User: The target is a hydrolase from [Eubacterium] brachy. Its site mixes leucines and aromatic rings with charged and polar groups, so a binder has to cover greasy surface without stranding groups that need water or a partner. How does this nanobody meet that problem?

Target: MNEMKKLFNKKEIVAVSLDMQGSLMSAVHNGEFMKQRAIKFFKSLGVLDVPILVTQQYTKGLGMTDEDVKAAIKDFSYIDKTSFSCVKNSEFMQALKSTGRKRVVLTGMETHICVLQTAMDLLDEGYEVYIVEDCTSSRAKIDKKVAIERMFSEGVKVATYESILFECLGCAGSDEFKQISKIIK

Starting nanobody: QVQLQESGGGLVQAGGSLRLSCAASGNIDGVFLMGWYRQAPGKERELVAGIIYGDIKVYADSVKGRFTISRDNAKNTVYLQMNSLKPEDTAVYYCAVVYSADPENVGNVDYWGQGTQVTVSS

Modelled complex:
Amino acid sequence: MNEMKKLFNKKEIVAVSLDMQGSLMSAVHNGEFMKQRAIKFFKSLGVLDVPILVTQQYTKGLGMTDEDVKAAIKDFSYIDKTSFSCVKNSEFMQALKSTGRKRVVLTGMETHICVLQTAMDLLDEGYEVYIVEDCTSSRAKIDKKVAIERMFSEGVKVATYESILFECLGCAGSDEFKQISKIIK
Amino acid sequence: QVQLQESGGGLVQAGGSLRLSCAASGNIDGVFLMGWYRQAPGKERELVAGIIYGDIKVYADSVKGRFTISRDNAKNTVYLQMNSLKPEDTAVYYCAVVYSADPENVGNVDYWGQGTQVTVSS
Repeated sequence: MNEMKKLFNKKEIVAVSLDMQGSLMSAVHNGEFMKQRAIKFFKSLGVLDVPILVTQQYTKGLGMTDEDVKAAIKDFSYIDKTSFSCVKNSEFMQALKSTGRKRVVLTGMETHICVLQTAMDLLDEGYEVYIVEDCTSSRAKIDKKVAIERMFSEGVKVATYESILFECLGCAGSDEFKQISKIIK
Repeated sequence: QVQLQESGGGLVQAGGSLRLSCAASGNIDGVFLMGWYRQAPGKERELVAGIIYGDIKVYADSVKGRFTISRDNAKNTVYLQMNSLKPEDTAVYYCAVVYSADPENVGNVDYWGQGTQVTVSS
């Protein structure tokens, strides 16, 4: 039976770097761990040609995306927003629709605010939504924990960055596998 | 319901200093910005300085290096230390609480204080 498969195809997904600004990253729980996982994820997505949409919250006040995260994203550009949900920003939705992708993979901050609200709104728009648990955080552990539970109960799927990459790769031995293996190490 | 009480305004000569204080009563959990706006005669109200999520400090370009915002976390109180005051700093200064992530738009301010007059004589 060749009904639709559950594993990711790299041509079906779009990732979001959600408000990964340096000032906020310094404030969240386990921010350095999250940052290092996100860098590896974004570099690897570049190898797979997976599009990455970038948002920044109130850039005038909160500043730019963290420099190391920015460096990990090929052809970096960002969408400035003052809404919490990315979906409330028309430039973001236009960019998302232009990818033609229906599987949205969320990273960033804060798990219980912008990430949660974006995930809920994306579900309402008919997208498959995934949260990359090890690439998201909040200022308090409990806010992240409860937000993940809420998102899961509403139909958001939960993954870690390495799992997504290996689903997209499928097997060892490709040039992509070799490049990504070096990034993950 | 949040109530904001400002103090510390007054008359000062150019080059002088003032320290404003604002105490918040009520629950301000989840506040995006708590800080200070000002309205000079004939001008629109503008953001002067704020503390985002109780930690990240932002300043208007016109006051950077002269004004310092700080917070006493235990008392839900913010302070604005205003140094090297200029006649152009003359305004009514308002404490504010904003839940929206668009604090530059004054229509998004959720709670205002009554304001305190700062007058800088030349």

Reply: Every structure and effect on binding here is a computed estimate, not a measurement. Numbering runs sequentially along each chain, without an antibody scheme.

Nanobody F32 in CDR1, I52 in CDR2 and P103 in CDR3 gather around target Y58. Nanobody E104 hydrogen-bonds to that tyrosine and forms a salt bridge with target K60, while nanobody Y53 lies against target L24, I113 and R139.

User: Does D55->V in CDR2 bring about stronger binding than the starting design has?

Reply: Yes, stronger binding is predicted. Both side chains only graze target A27, so contacts do not explain the gain. Possibly an uncharged group is easier to place beside that alanine than a carboxylate. This variant becomes the working design.

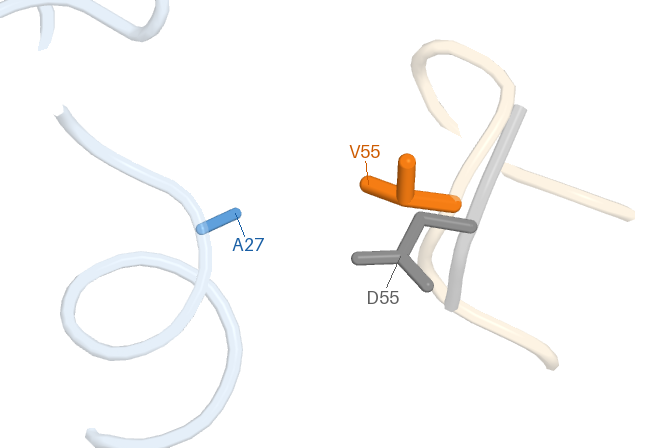
D55->V beside target A27, with the old side chain in gray, the new one in orange and the target in blue. Throughout, dashed lines are the polar contacts of just the one model drawn; some don't hold up in repeat predictions, and the text doesn't count them.

User: How would you classify Y99->P with S100->Y in CDR3: enhancing, neutral or detrimental?

Reply: Strongly detrimental to predicted affinity. Beforehand, Y99 brushes target F84 and S100 has no steady contact; afterwards, the nanobody cannot be placed with confidence. Proline may distort the loop or tyrosine may crowd it, but their effects cannot be separated.

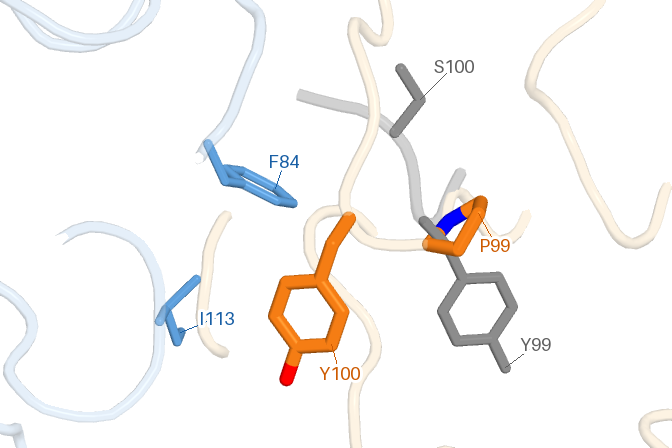
Y99->P and S100->Y, shown with target F84 and I113.

User: Does V58->D in CDR2, together with A101->Y in CDR3, improve binding?

Reply: No, it makes predicted binding far worse. In the working design, nanobody V58 rests on target G61 and A101 on target F84, whereas the variant has no reliable binding geometry. A buried charge or an oversized ring could each be responsible.

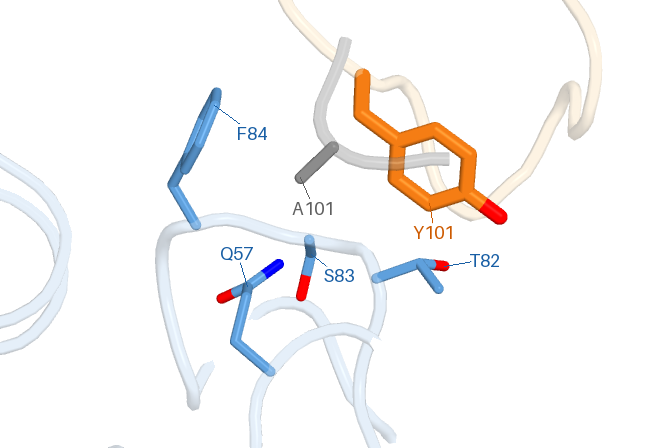
A101->Y from this variant, laid onto the earlier design's pose, with target Q57, T82, S83 and F84.

User: Is the I56->V variant, in CDR2, predicted to be the better binder?

Reply: No, it is predicted comparable. Isoleucine touches target S23, L24 and L62. The shorter valine loses L24, while neighboring V55 settles against target A27, which may compensate. The working design keeps I56.

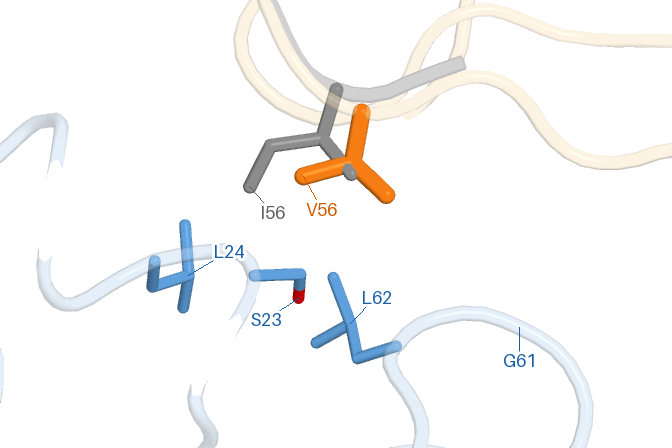
I56->V among target S23, L24, G61 and L62.

User: What does A101->Y do to binding on its own?

Reply: It severely impairs predicted binding. Alanine sits against target F84, and with tyrosine no dependable pose emerges, which suggests too little room for a ring. This mutation is enough to produce a loss like that of the earlier pair, leaving the effect of V58->D unknown.

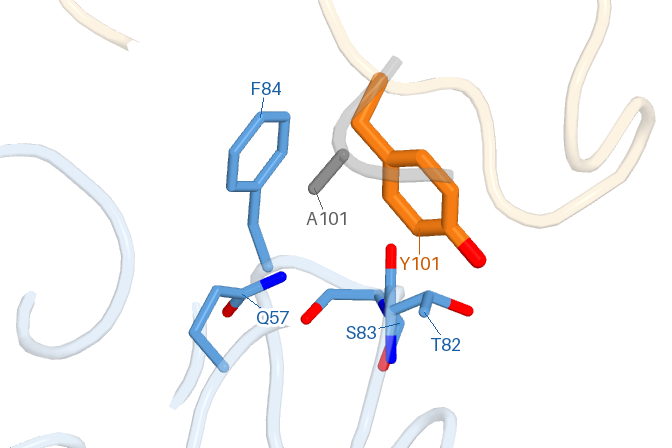
A101->Y laid onto the earlier design's pose, beside target Q57, T82, S83 and F84.

User: Does V58->S give stronger binding than the working design?

Reply: Yes, modelled binding strengthens. Serine keeps valine's contact with target G61, and nanobody I52 now reaches that glycine too. A smaller, polar side chain may let CDR2 lie closer to the exposed helix backbone there. The working design now carries D55->V and V58->S.

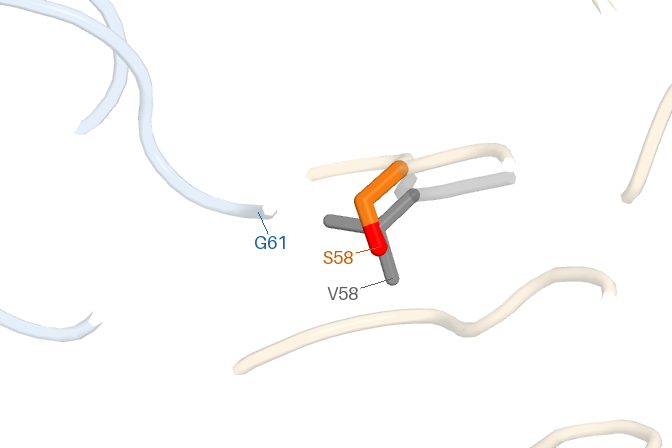
V58->S next to target G61.

User: Is F32->H in CDR1 enhancing, neutral or detrimental?

Reply: Detrimental, with a large computed loss. Phenylalanine lies against target Y58 and F84 in the working design, while the histidine variant has no trustworthy placement. Those aromatic neighbors probably suit a nonpolar ring better than a smaller, polar one.

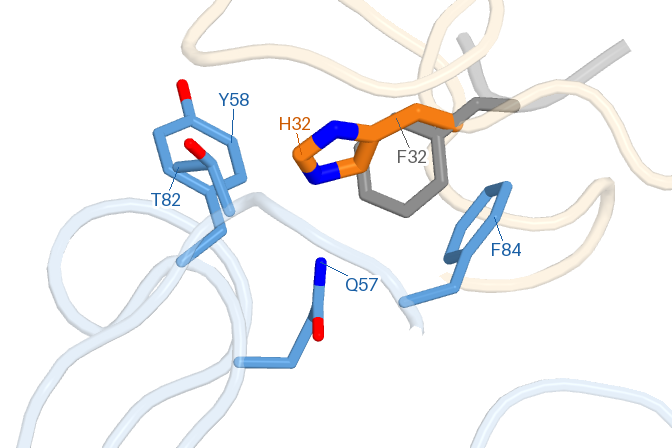
F32->H with target Q57, Y58, T82 and F84.

User: Does Y53->V in CDR2 improve binding to the target?

Reply: No, predicted binding gets worse. Tyrosine spans target L24, I113 and R139, with a backbone hydrogen bond to R139. Valine keeps that bond and the arginine contact but misses L24 and I113, so lost hydrophobic coverage is the likely cost.

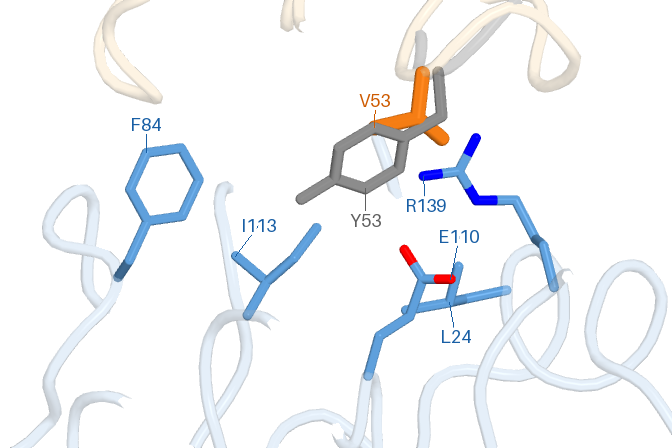
Y53->V with target L24, F84, E110, I113 and R139.

User: Is the I28->L variant, in CDR1, expected to bind better?

Reply: No, it is predicted comparable. Neither isomer makes a lasting contact with the target, which fits the lack of change. I28 stays.

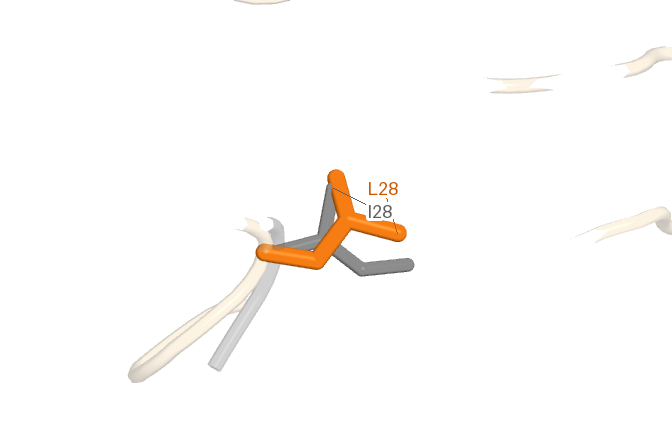
I28->L, with no target residue close enough to draw.

User: Explain what Y53->Q does to binding.

Reply: It impairs modelled binding. Glutamine retains the packing and backbone hydrogen bond with target R139 and adds a hydrogen bond to target E110. Like valine, however, it loses target L24 and I113. The new polar bond apparently cannot repay the loss of the ring's packing, perhaps because both partners must shed water to form it.

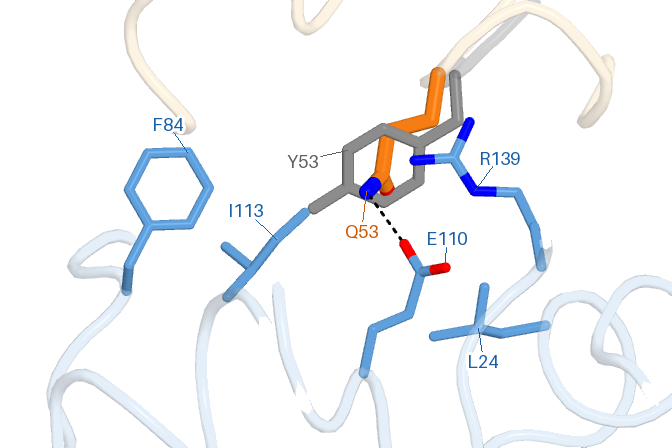
Y53->Q with target L24, F84, E110, I113 and R139.

User: Does Y99->F bring about stronger binding?

Reply: No, predicted binding roughly matches the working design. Either ring just skims target F84, so the hydroxyl seems to matter little. Y99 is retained.

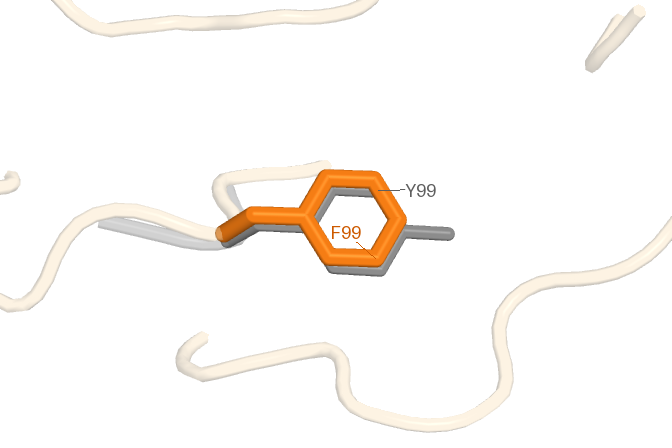
Y99->F, with no target residue near enough to be shown.

User: How would you classify the effect of A101->V on affinity?

Reply: Strongly detrimental in the prediction. Alanine touches target T82 and F84, and valine adds Q57 and S83. Elsewhere, though, nanobody F32 loses target F84 and nanobody Y53 loses target I113. The branched side chain may act as a wedge, gaining local contacts while lifting the aromatic residues away.

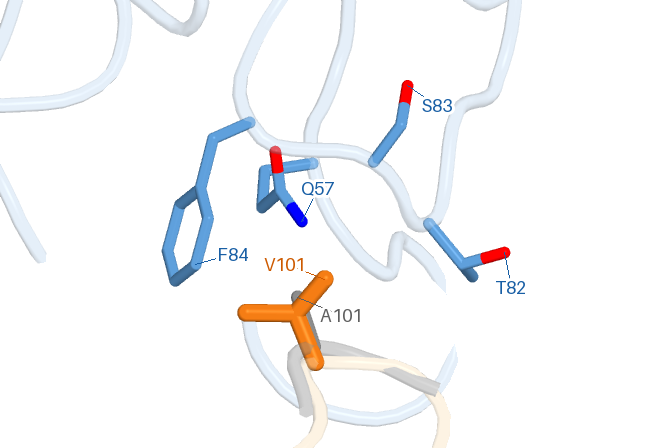
A101->V among target Q57, T82, S83 and F84.

User: Does S58->G improve binding?

Reply: No, it makes computed binding worse. Serine sits against target G61, which glycine hardly reaches. Given that serine also beats valine, this position seems to favor a small side chain that still makes contact. Glycine's flexibility may add to the cost.

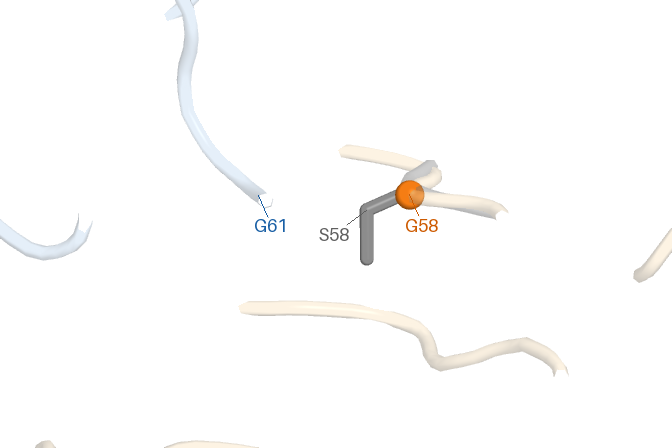
S58->G next to target G61.

User: Is the Y99->D variant predicted to be the better binder?

Reply: No, it is predicted worse. Aspartate loses tyrosine's faint contact with target F84, which seems too slight to explain the result. Since phenylalanine is tolerated, a ring may support the shape of CDR3, or a charge may be unwelcome here.

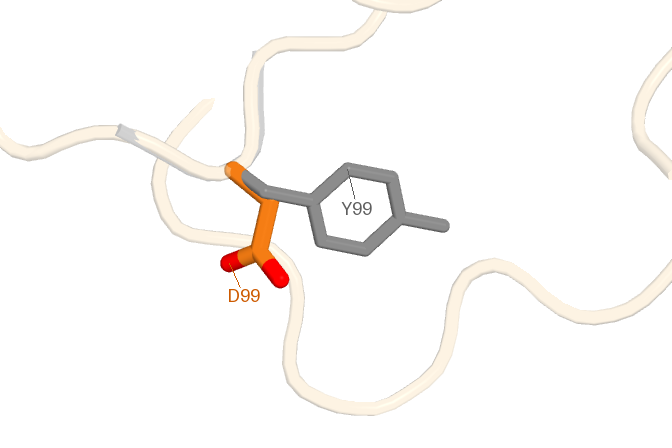
Y99->D, with no target residue within drawing range.

User: What do I56->V and A101->G do together?

Reply: They enhance predicted binding. V56 again keeps target S23 and L62 and gives up L24. G101 leaves target F84 and only brushes T82. Around them, nanobody F32 gains target Q57, V55 gains target R139, and S100 gains target F84.

Removing alanine's methyl group may let the loops settle closer, consistent with the losses from valine and tyrosine at 101. I56->V alone is about neutral in an earlier background, but A101->G is not tested alone, so the gain belongs to the pair. Both join the working design.

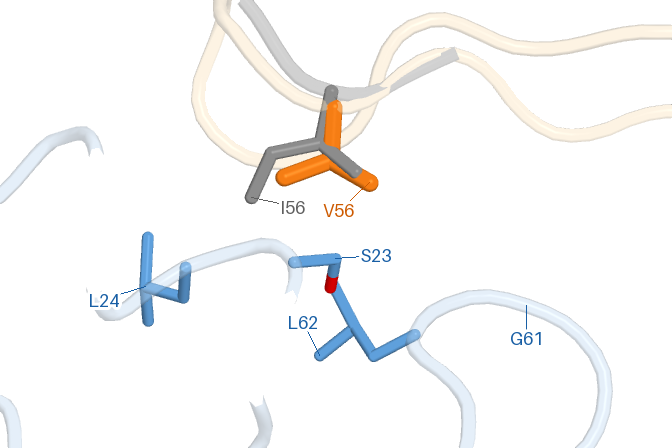
I56->V in this variant, with target S23, L24, G61 and L62.

User: Does F32->P give stronger binding than that design?

Reply: No, predicted binding weakens sharply. Phenylalanine contacts target Q57, Y58 and F84, whereas proline merely grazes F84. Nanobody Y53 also loses target L24 and I113. As with histidine, the loss of the phenyl ring probably matters, and proline may also bend CDR1.

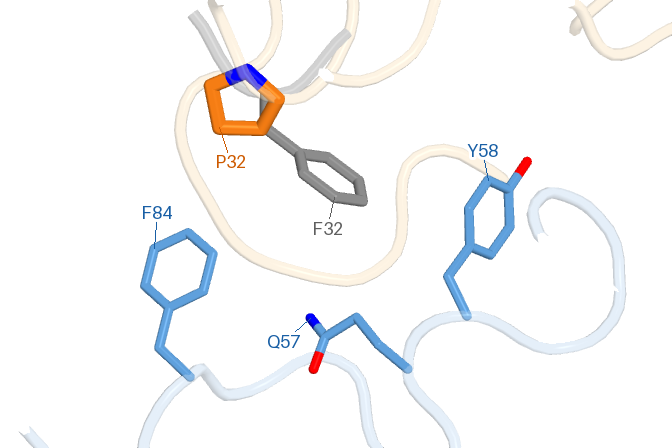
F32->P with target Q57, Y58 and F84.

User: Which design comes out best overall?

Reply: The one carrying D55->V, I56->V, V58->S and A101->G. It is predicted to bind far better than the start, with a confidently modelled interface.

Final nanobody: QVQLQESGGGLVQAGGSLRLSCAASGNIDGVFLMGWYRQAPGKERELVAGIIYGVVKSYADSVKGRFTISRDNAKNTVYLQMNSLKPEDTAVYYCAVVYSGDPENVGNVDYWGQGTQVTVSS

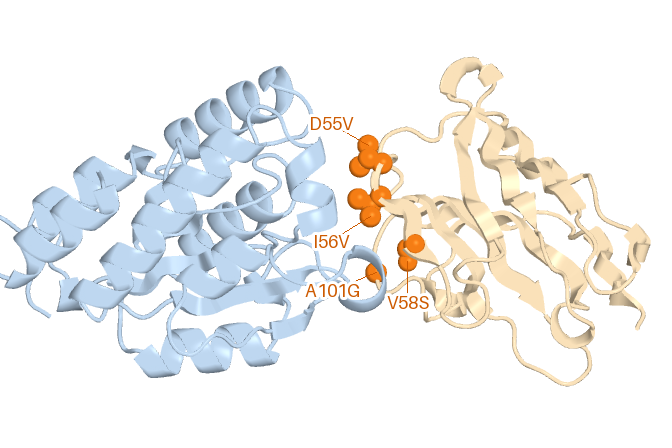
The whole final complex, with the target in pale blue, the nanobody in pale orange and side chains that differ from the start as orange spheres.

User: What does this target want from a binder?

Reply: The predictions favor aromatic anchors on the nanobody: F32 against target Q57, Y58 and F84, and Y53 across target L24, I113 and R139. Nanobody I52, P103 and E104 also surround target Y58, with E104 pairing with target K60 and D102 resting on target T82, although no mutation tests those positions.

Around the anchors, they favor compact nanobody residues: valine at 55 by target A27 and R139, serine at 58 against target G61, and valine at 56 combined with glycine at 101. At 99, tyrosine and phenylalanine serve about equally.

They disfavor histidine or proline at 32, aspartate at 99, glycine at 58, bulk beyond alanine at 101, and giving up the ring at 53, even for a new hydrogen bond.